The target is SH3 and cysteine-rich domain-containing protein 3-like, from Gnathostomata.

Target sequence: GPQCSSPPPLFRQGKIGEKIGYFPPNFIIRVRAGERVHKVTRSFVGNREIGQITLKKDQIVVQKGEEVNGYVKVYTGRKVGLFPVGFLQEI

Starting binder: MSEEAEKAAEEFEKWVLESAKKGIESVAILIEINGEKYVMNLEDSVEGFLKAFSMFIKKYPAEDVEFIIVNGKTFPREKAKKLIEAIKQ

Predicted starting complex, target first:
């Protein structure tokens, strides 16, 4: 184990989950056929009133549909919205 | 558990924690297993996130995982395998 009094890695303790039944669920998204995965290359603060999504550099998103007027519909976590295609890099 | 597996698990957990300091909703993992891709999102807590990841990945042989990417950090096949071995310990 660590020599610096750091706590043990959470995976090895086996305590995660038994007392945490009140943690909100996390979503796992399977990327469907025809969907493309991107890394965000530049942060952008979206205008929610027009359906844009705010994302930060290095986030990973799934593209749903095709580009329209420089924006694509993307999905990450619980959020979906329009994002500048020029700030994404397909991975 | 091997030293390599322990180090991979520590590296993964540290990076998730550091990434979460930027904001919970700004952390996502891309996992490739048997040619299929999965995206997993941090929504509330790192602890719940690690639990969900652990439960999900335990369903697959470590050899089936091609890579794991946490935001900007890649765990390629060999390192991902060691991480999964640590999780299954």
């Amino acid at each position: 184990g660590p020599q610096c009094s750091s706590p043990p890695p959470l995976f090895r303790q086996g305590k995660i989950g038994e007392k945490i039944g009140y943690f909100p669920p996390n979503f796992i998204i399977r990327v469907r056929a025809g969907e493309r995965v991107h890394k965000v290359t530049r942060s952008f603060v979206g205008n929610r009133e027009i359906g844009q999504i705010t994302l930060k550099k290095d986030q990973i998103v799934v593209q749903k549909g095709e580009e329209v007027n420089g924006y694509v519909k993307v999905y990450t976590g619980r959020k979906v919205g329009l994002f500048p295609v020029g700030f994404l890099q397909e991975i | 558990m091997s030293e390599e597996a322990e180090k991979a698990a520590e590296e993964f957990e540290k990076w998730v924690l550091e990434s979460a300091k930027k904001g919970i909703e700004s952390v996502a993992i891309l996992i490739e297993i048997n040619g299929e891709k999965y995206v997993m999102n941090l929504e509330d807590s790192v602890e719940g996130f690690l639990k969900a990841f652990s439960m999900f990945i335990k369903k697959y042989p470590a050899e089936d995982v091609e890579f794991i990417i946490v935001n900007g950090k890649t765990f390629p096949r060999e390192k991902a395998k060691k991480l999964i071995e640590a999780i299954k310990q």

All structures and binding changes described here are computed predictions, not experimental observations.

Round 1 makes S26E/N41G in the binder, and the predicted effect is negative. In the parent, loop residue S26 rests against target Q59, and N41 on strand 2 pairs backbone to backbone with target F27. The variant cannot be placed reliably, so the cause is uncertain, though glycine may loosen the strand.

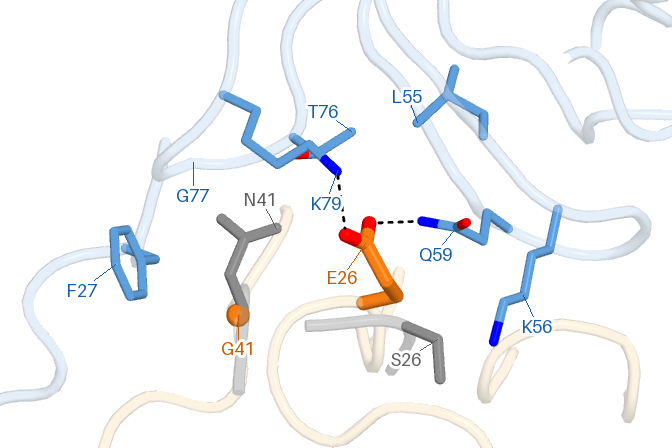
N41G and S26E near target F27, K56, Q59 and T76, with old side chains gray, new ones orange and target residues blue. Dashes in these pictures mark polar contacts in a single prediction; the text counts only contacts that most of the models share.

Round 2, A28S/L42P/G48E, is superior by the score and becomes the parent. On strand 1, A28 only packed against target I60; serine also reaches Q59 and hydrogen-bonds to the I60 backbone. Loop position 42 stays marginal, and position 48 on helix 2 gives up a backbone bond to target N26. The small, polar serine is a plausible source of the gain, though the three mutations arrive together.

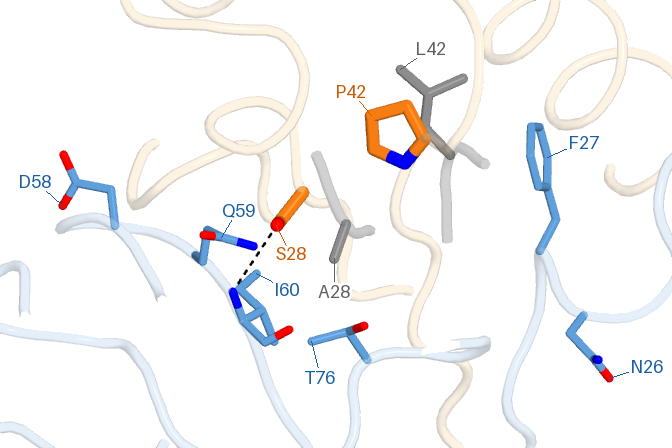
A28S and L42P among target N26, F27, Q59 and I60.

With K37R/F56M in round 3, the predicted effect is neutral, and the parent stays. Arginine keeps the strand 2 pairing with target V31 and adds a bond to the backbone of target I91. On helix 2, methionine loses the phenylalanine's packing against target I28. The pose shifts, and gain and loss may cancel.

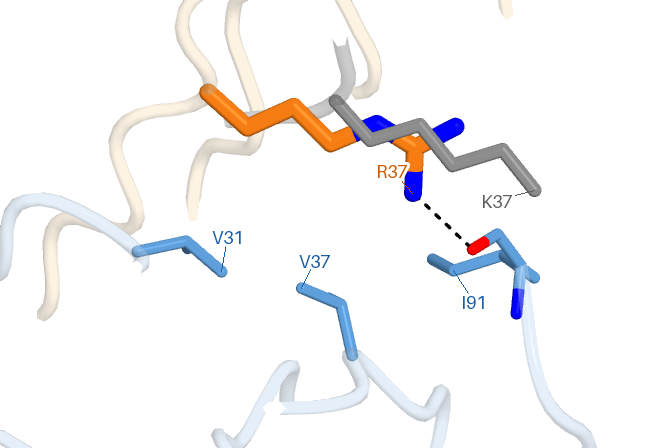
K37R beside target V31 and I91.

Round 4 tries E25T/E48R, which is level with the parent by the score and is not kept. Loop residue E25 had a backbone bond to target Q59, whereas threonine only grazes target K56. R48 packs against target F23, which glutamate merely brushed, perhaps making up the difference.

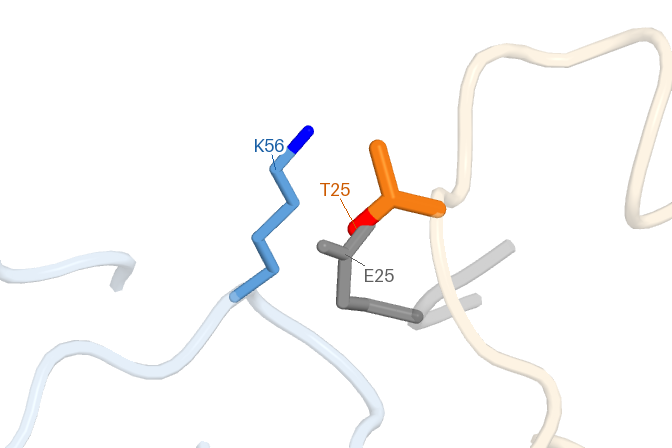
E25T near target K56, with the old binder overlaid on the new pose.

In round 5, A9L/I24P has a positive predicted effect and is carried forward. Leucine extends from helix 1 to target P8, a nonpolar contact that alanine did not make. Loop position 24 has no lasting contact before or after, so proline might contribute by stiffening the loop. Elsewhere, binder N71 gains a bond to the backbone of target D58.

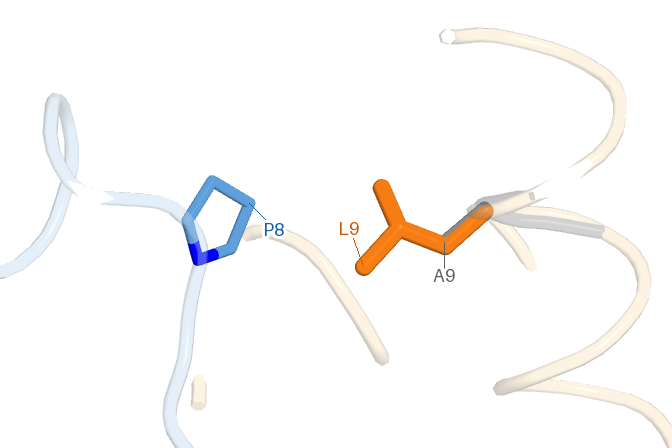
A9L next to target P8, with the old binder overlaid on the new pose.

S26N/Y38W, in round 6, is inferior by the score. N26 packs against target K56, which serine only grazed, but the backbone bond from binder K22 to that lysine disappears. On strand 2, tryptophan covers target I28 and R30 just as tyrosine did. The larger side chain at 26 may disturb its neighbors.

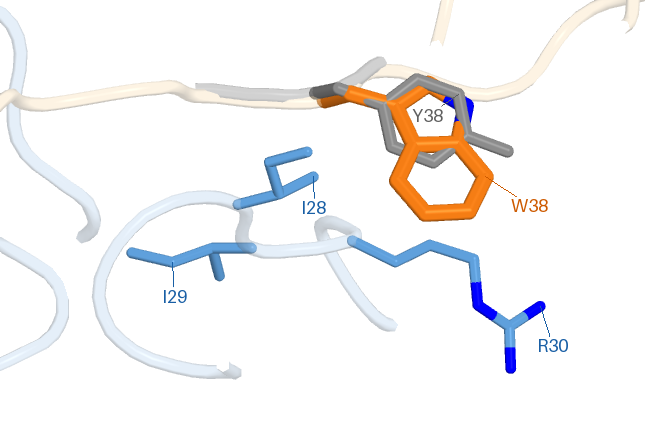
Y38W over target I28, I29 and R30.

Round 7 brings L9V/P42L, and the predicted effect is negative. The shorter valine no longer reaches target P8, and L42 loses proline's light touch on target F27. The pose moves, and binder E25 trades its salt bridge with target K56 for one with K79. Lost reach at 9 or a looser loop at 42 could be responsible.

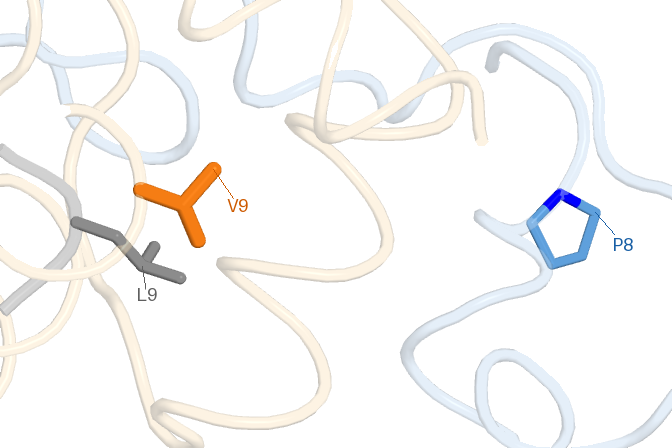
L9V near target P8.

The score is essentially unchanged by M1V/F49M in round 8, so the parent stands. At the binder's N-terminus, valine only skims target C4, against which methionine packed. On helix 2, M49 takes over the phenylalanine's contact with target F27, suggesting that this spot accepts a nonpolar side chain without a ring.

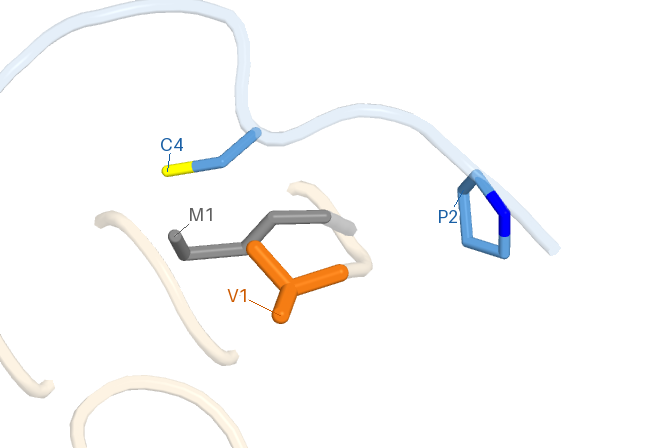
M1V near target P2 and C4, with the old binder overlaid on the new pose.

Round 9 combines L9E/E25S/L30I and is far inferior by the score. Glutamate loses the contact with target P8. S25 packs against target Q59 but forfeits the backbone bond to it and the salt bridge with K56. On strand 1, isoleucine keeps target I60 and I91 but misses V37, perhaps because it branches closer to the backbone. The pose shifts and binder S28 loses its bond to I60, so the damage is widespread.

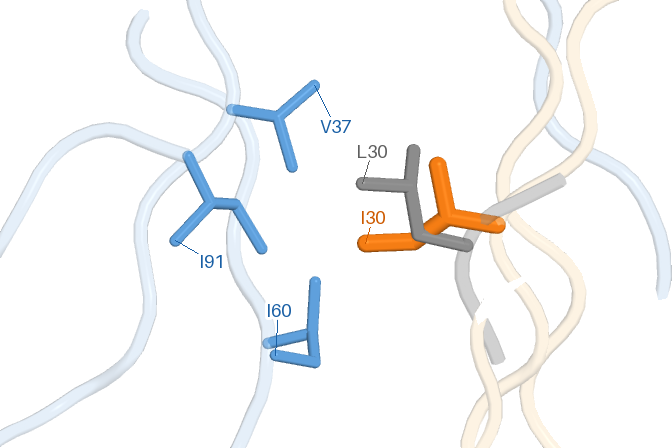
L30I facing target V37, I60 and I91.

For E48R/L50A/K58F in round 10, all on helix 2, the predicted effect is negligible, and none is kept. R48 drops the glutamate's packing against target F27. Alanine at 50 still meets target L10 and adds F11, while F58 grazes target G14 where lysine had no lasting contact. This helix appears fairly tolerant at these sites.

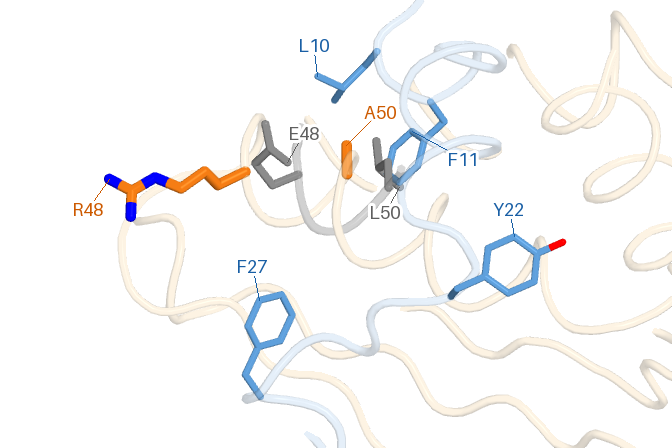
L50A and E48R near target L10, F11, Y22 and F27.

Round 11 tests A52F/N71Y, which proves inferior by the score. On helix 2, phenylalanine adds target F23 to the alanine's contact with F27. Loop residue N71 bonded to the backbone of target D58, while tyrosine bonds to its side chain instead. Binder E25 also loses its bond to target Q59. The added bulk may cost more in polar geometry than it returns in packing.

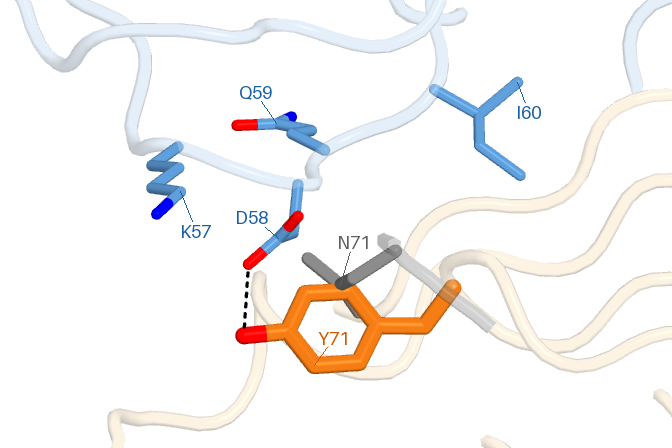
N71Y alongside target K57, D58, Q59 and I60.

The predicted effect of N41D/E48V in round 12 is negative. Aspartate retains the pairing with target F27 and the bond to T76, and V48 only brushes target I20 and F27, where glutamate packed against F27. The contacts explain little, especially as R48 lost that packing at no net cost. A charge at the strand junction may be unwelcome.

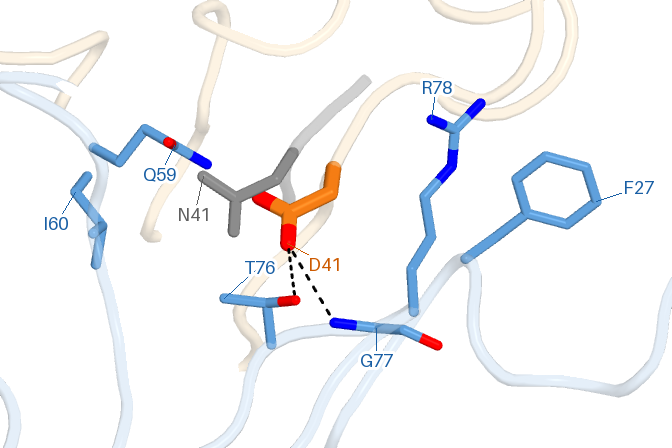
N41D among target F27, I60, T76 and R78.

Round 13 introduces E25A/S26N/S28A, with a strongly negative predicted effect. A25 loses the salt bridge with target K56 and the backbone bond to Q59, and N26 only grazes target K56 and K57. A28 keeps its packing on target I60 but has no hydroxyl to bond with that backbone. Removing several neighboring polar links at once probably accounts for the size of the drop.

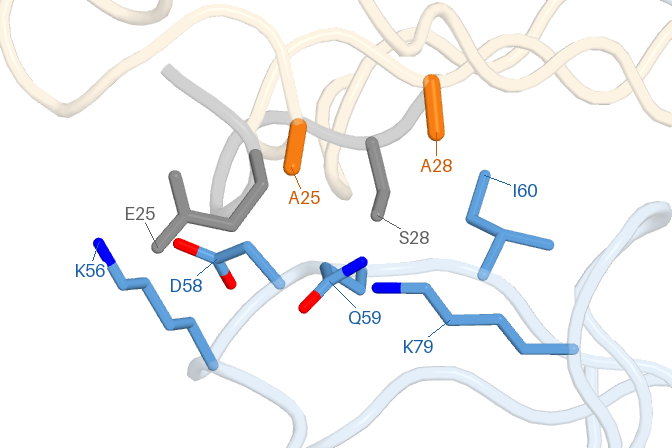
S28A and E25A near target K56, D58, Q59 and I60.

F56Y/K58M/N71I, in round 14, is far inferior by the score. In the parent, F56 packs against target I28, K58 has no stable partner, and N71 bonds to the backbone of target D58. No trustworthy pose emerges for the variant. Isoleucine cannot make a side-chain hydrogen bond, and tyrosine may push a hydroxyl into a nonpolar spot, but both explanations are conjecture.

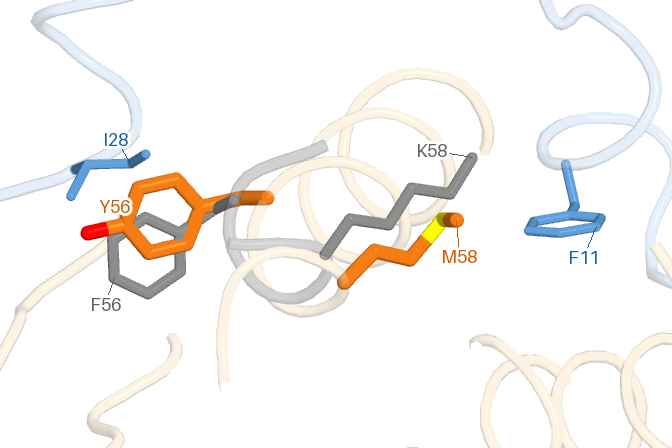
F56Y and K58M near target F11 and I28, with the variant overlaid on the parent's pose.

Round 15 changes strand 2 with V39W/M40V, and the predicted effect is negative. V39 packed against target I60 and V62; tryptophan also spreads over I29, Y75, T76 and G77. V40 keeps the methionine's contact with target I28. However, binder S28 stops packing on target Q59 and I60, and E25 loses its bond to Q59, suggesting that the large ring displaces its neighbors.

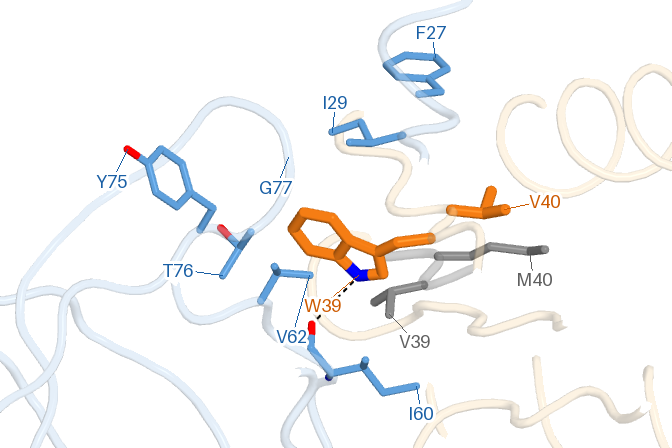
V39W and M40V amid target I29, I60, V62, Y75 and T76.

By the score, L9M/S28A in round 16 is inferior to the parent. Methionine contacts target F11 instead of P8. Alanine again loses the bond to the backbone of target I60 and the contact with Q59, and binder L30 comes away from I60. This supports a role for the serine hydroxyl without isolating it.

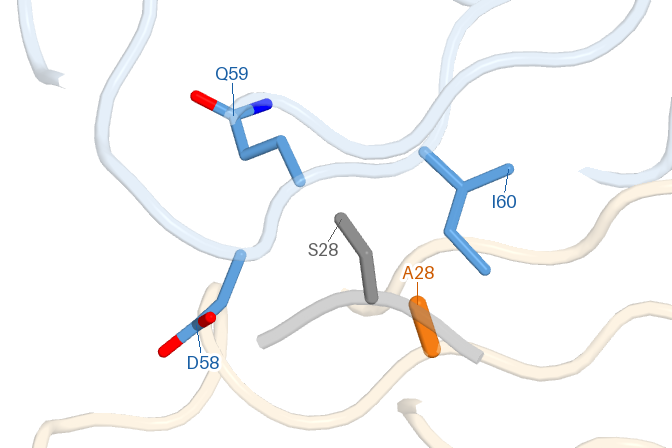
S28A beside target D58, Q59 and I60.

Round 17, E6H/G72R, has a positive predicted effect and gives the new parent. On helix 1, histidine drops the glutamate's faint contact with target S5. Loop residue G72 scarcely reached target D58, but arginine packs against it and forms a salt bridge. That charge pairing is the likelier source of the gain.

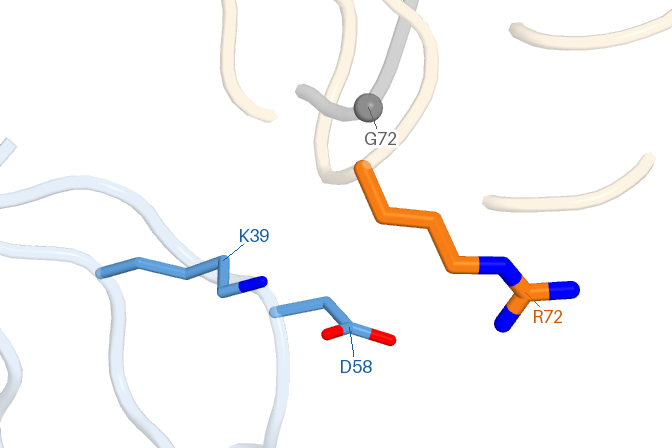
G72R near target K39 and D58.

In round 18, E25L/Y38F is inferior by the score. Leucine gives up the salt bridge with target K56 and the backbone bond to Q59, while phenylalanine preserves the tyrosine's packing on target I28 and R30. The lost charge is the more evident suspect; when T25 was tolerated, the parent did not yet have this salt bridge.

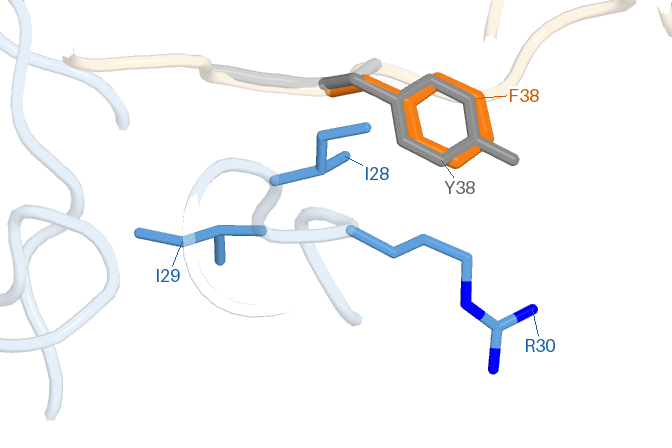
Y38F over target I28, I29 and R30, with the old binder overlaid on the new pose.

Round 19 makes S26N/K37L, and the predicted effect is negative. S26 hydrogen-bonds to target K56 in this parent, whereas asparagine only skims it, and binder K22 again loses its backbone bond there. L37 keeps both pairing and packing with target V31, which points to position 26 as the probable cause.

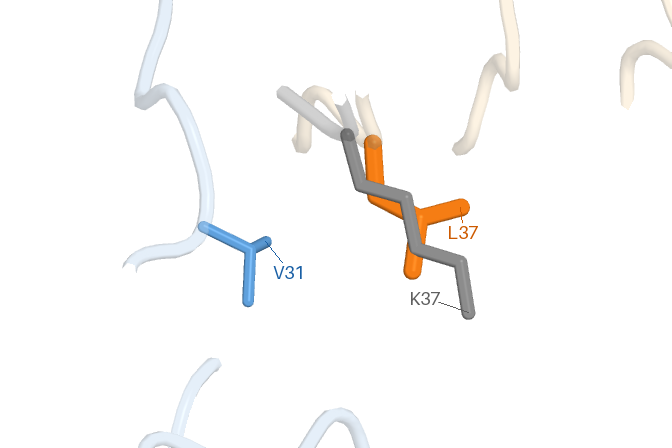
K37L against target V31.

The best design comes from round 17 and carries E6H/A9L/I24P/A28S/L42P/G48E/G72R. It is far superior to the start by the score, and its interface is predicted with confidence.

Final binder: MSEEAHKALEEFEKWVLESAKKGPESVSILIEINGEKYVMNPEDSVEEFLKAFSMFIKKYPAEDVEFIIVNRKTFPREKAKKLIEAIKQ

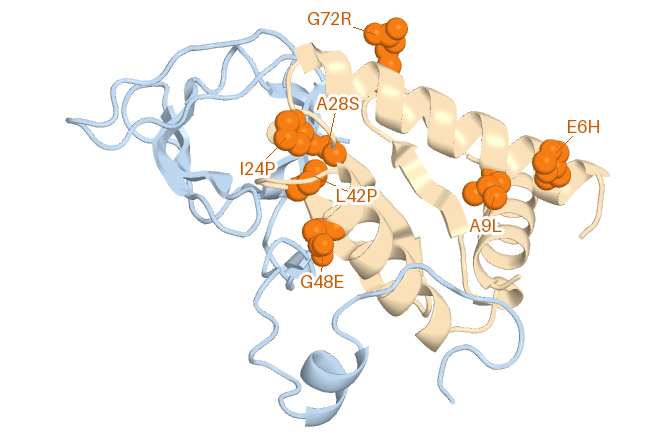
The whole final complex, with the target pale blue, the binder pale orange and side chains that differ from the start as orange spheres.

The predictions favor a binder that pairs a strand with the target, using the backbones of K37, V39 and N41 against target V31, I29 and F27. Nonpolar side chains of moderate size suit the adjoining surface, with L30, V39 and I69 around target I60. Binder Y38, M40 and F56 cover target I28, and F49, for which methionine can stand in, meets target F27. Leucine is the preferred residue at 9, although its contact with target P8 is not among the final design's main ones.

Around target K56 to I60, the predictions favor well-placed polar groups: an acid at binder position 25 for K56, small serines at 26 and 28, and asparagine at 71 with arginine at 72 for D58. Binder E36, E43 and D44 complement target R30, K79 and R78, respectively.

They disfavor stripping those polar groups, enlarging binder positions 26, 39 or 71, and putting glycine or aspartate at 41. Because every round changes several residues, these preferences are inferences, best supported where a pattern repeats, as at positions 26 and 28.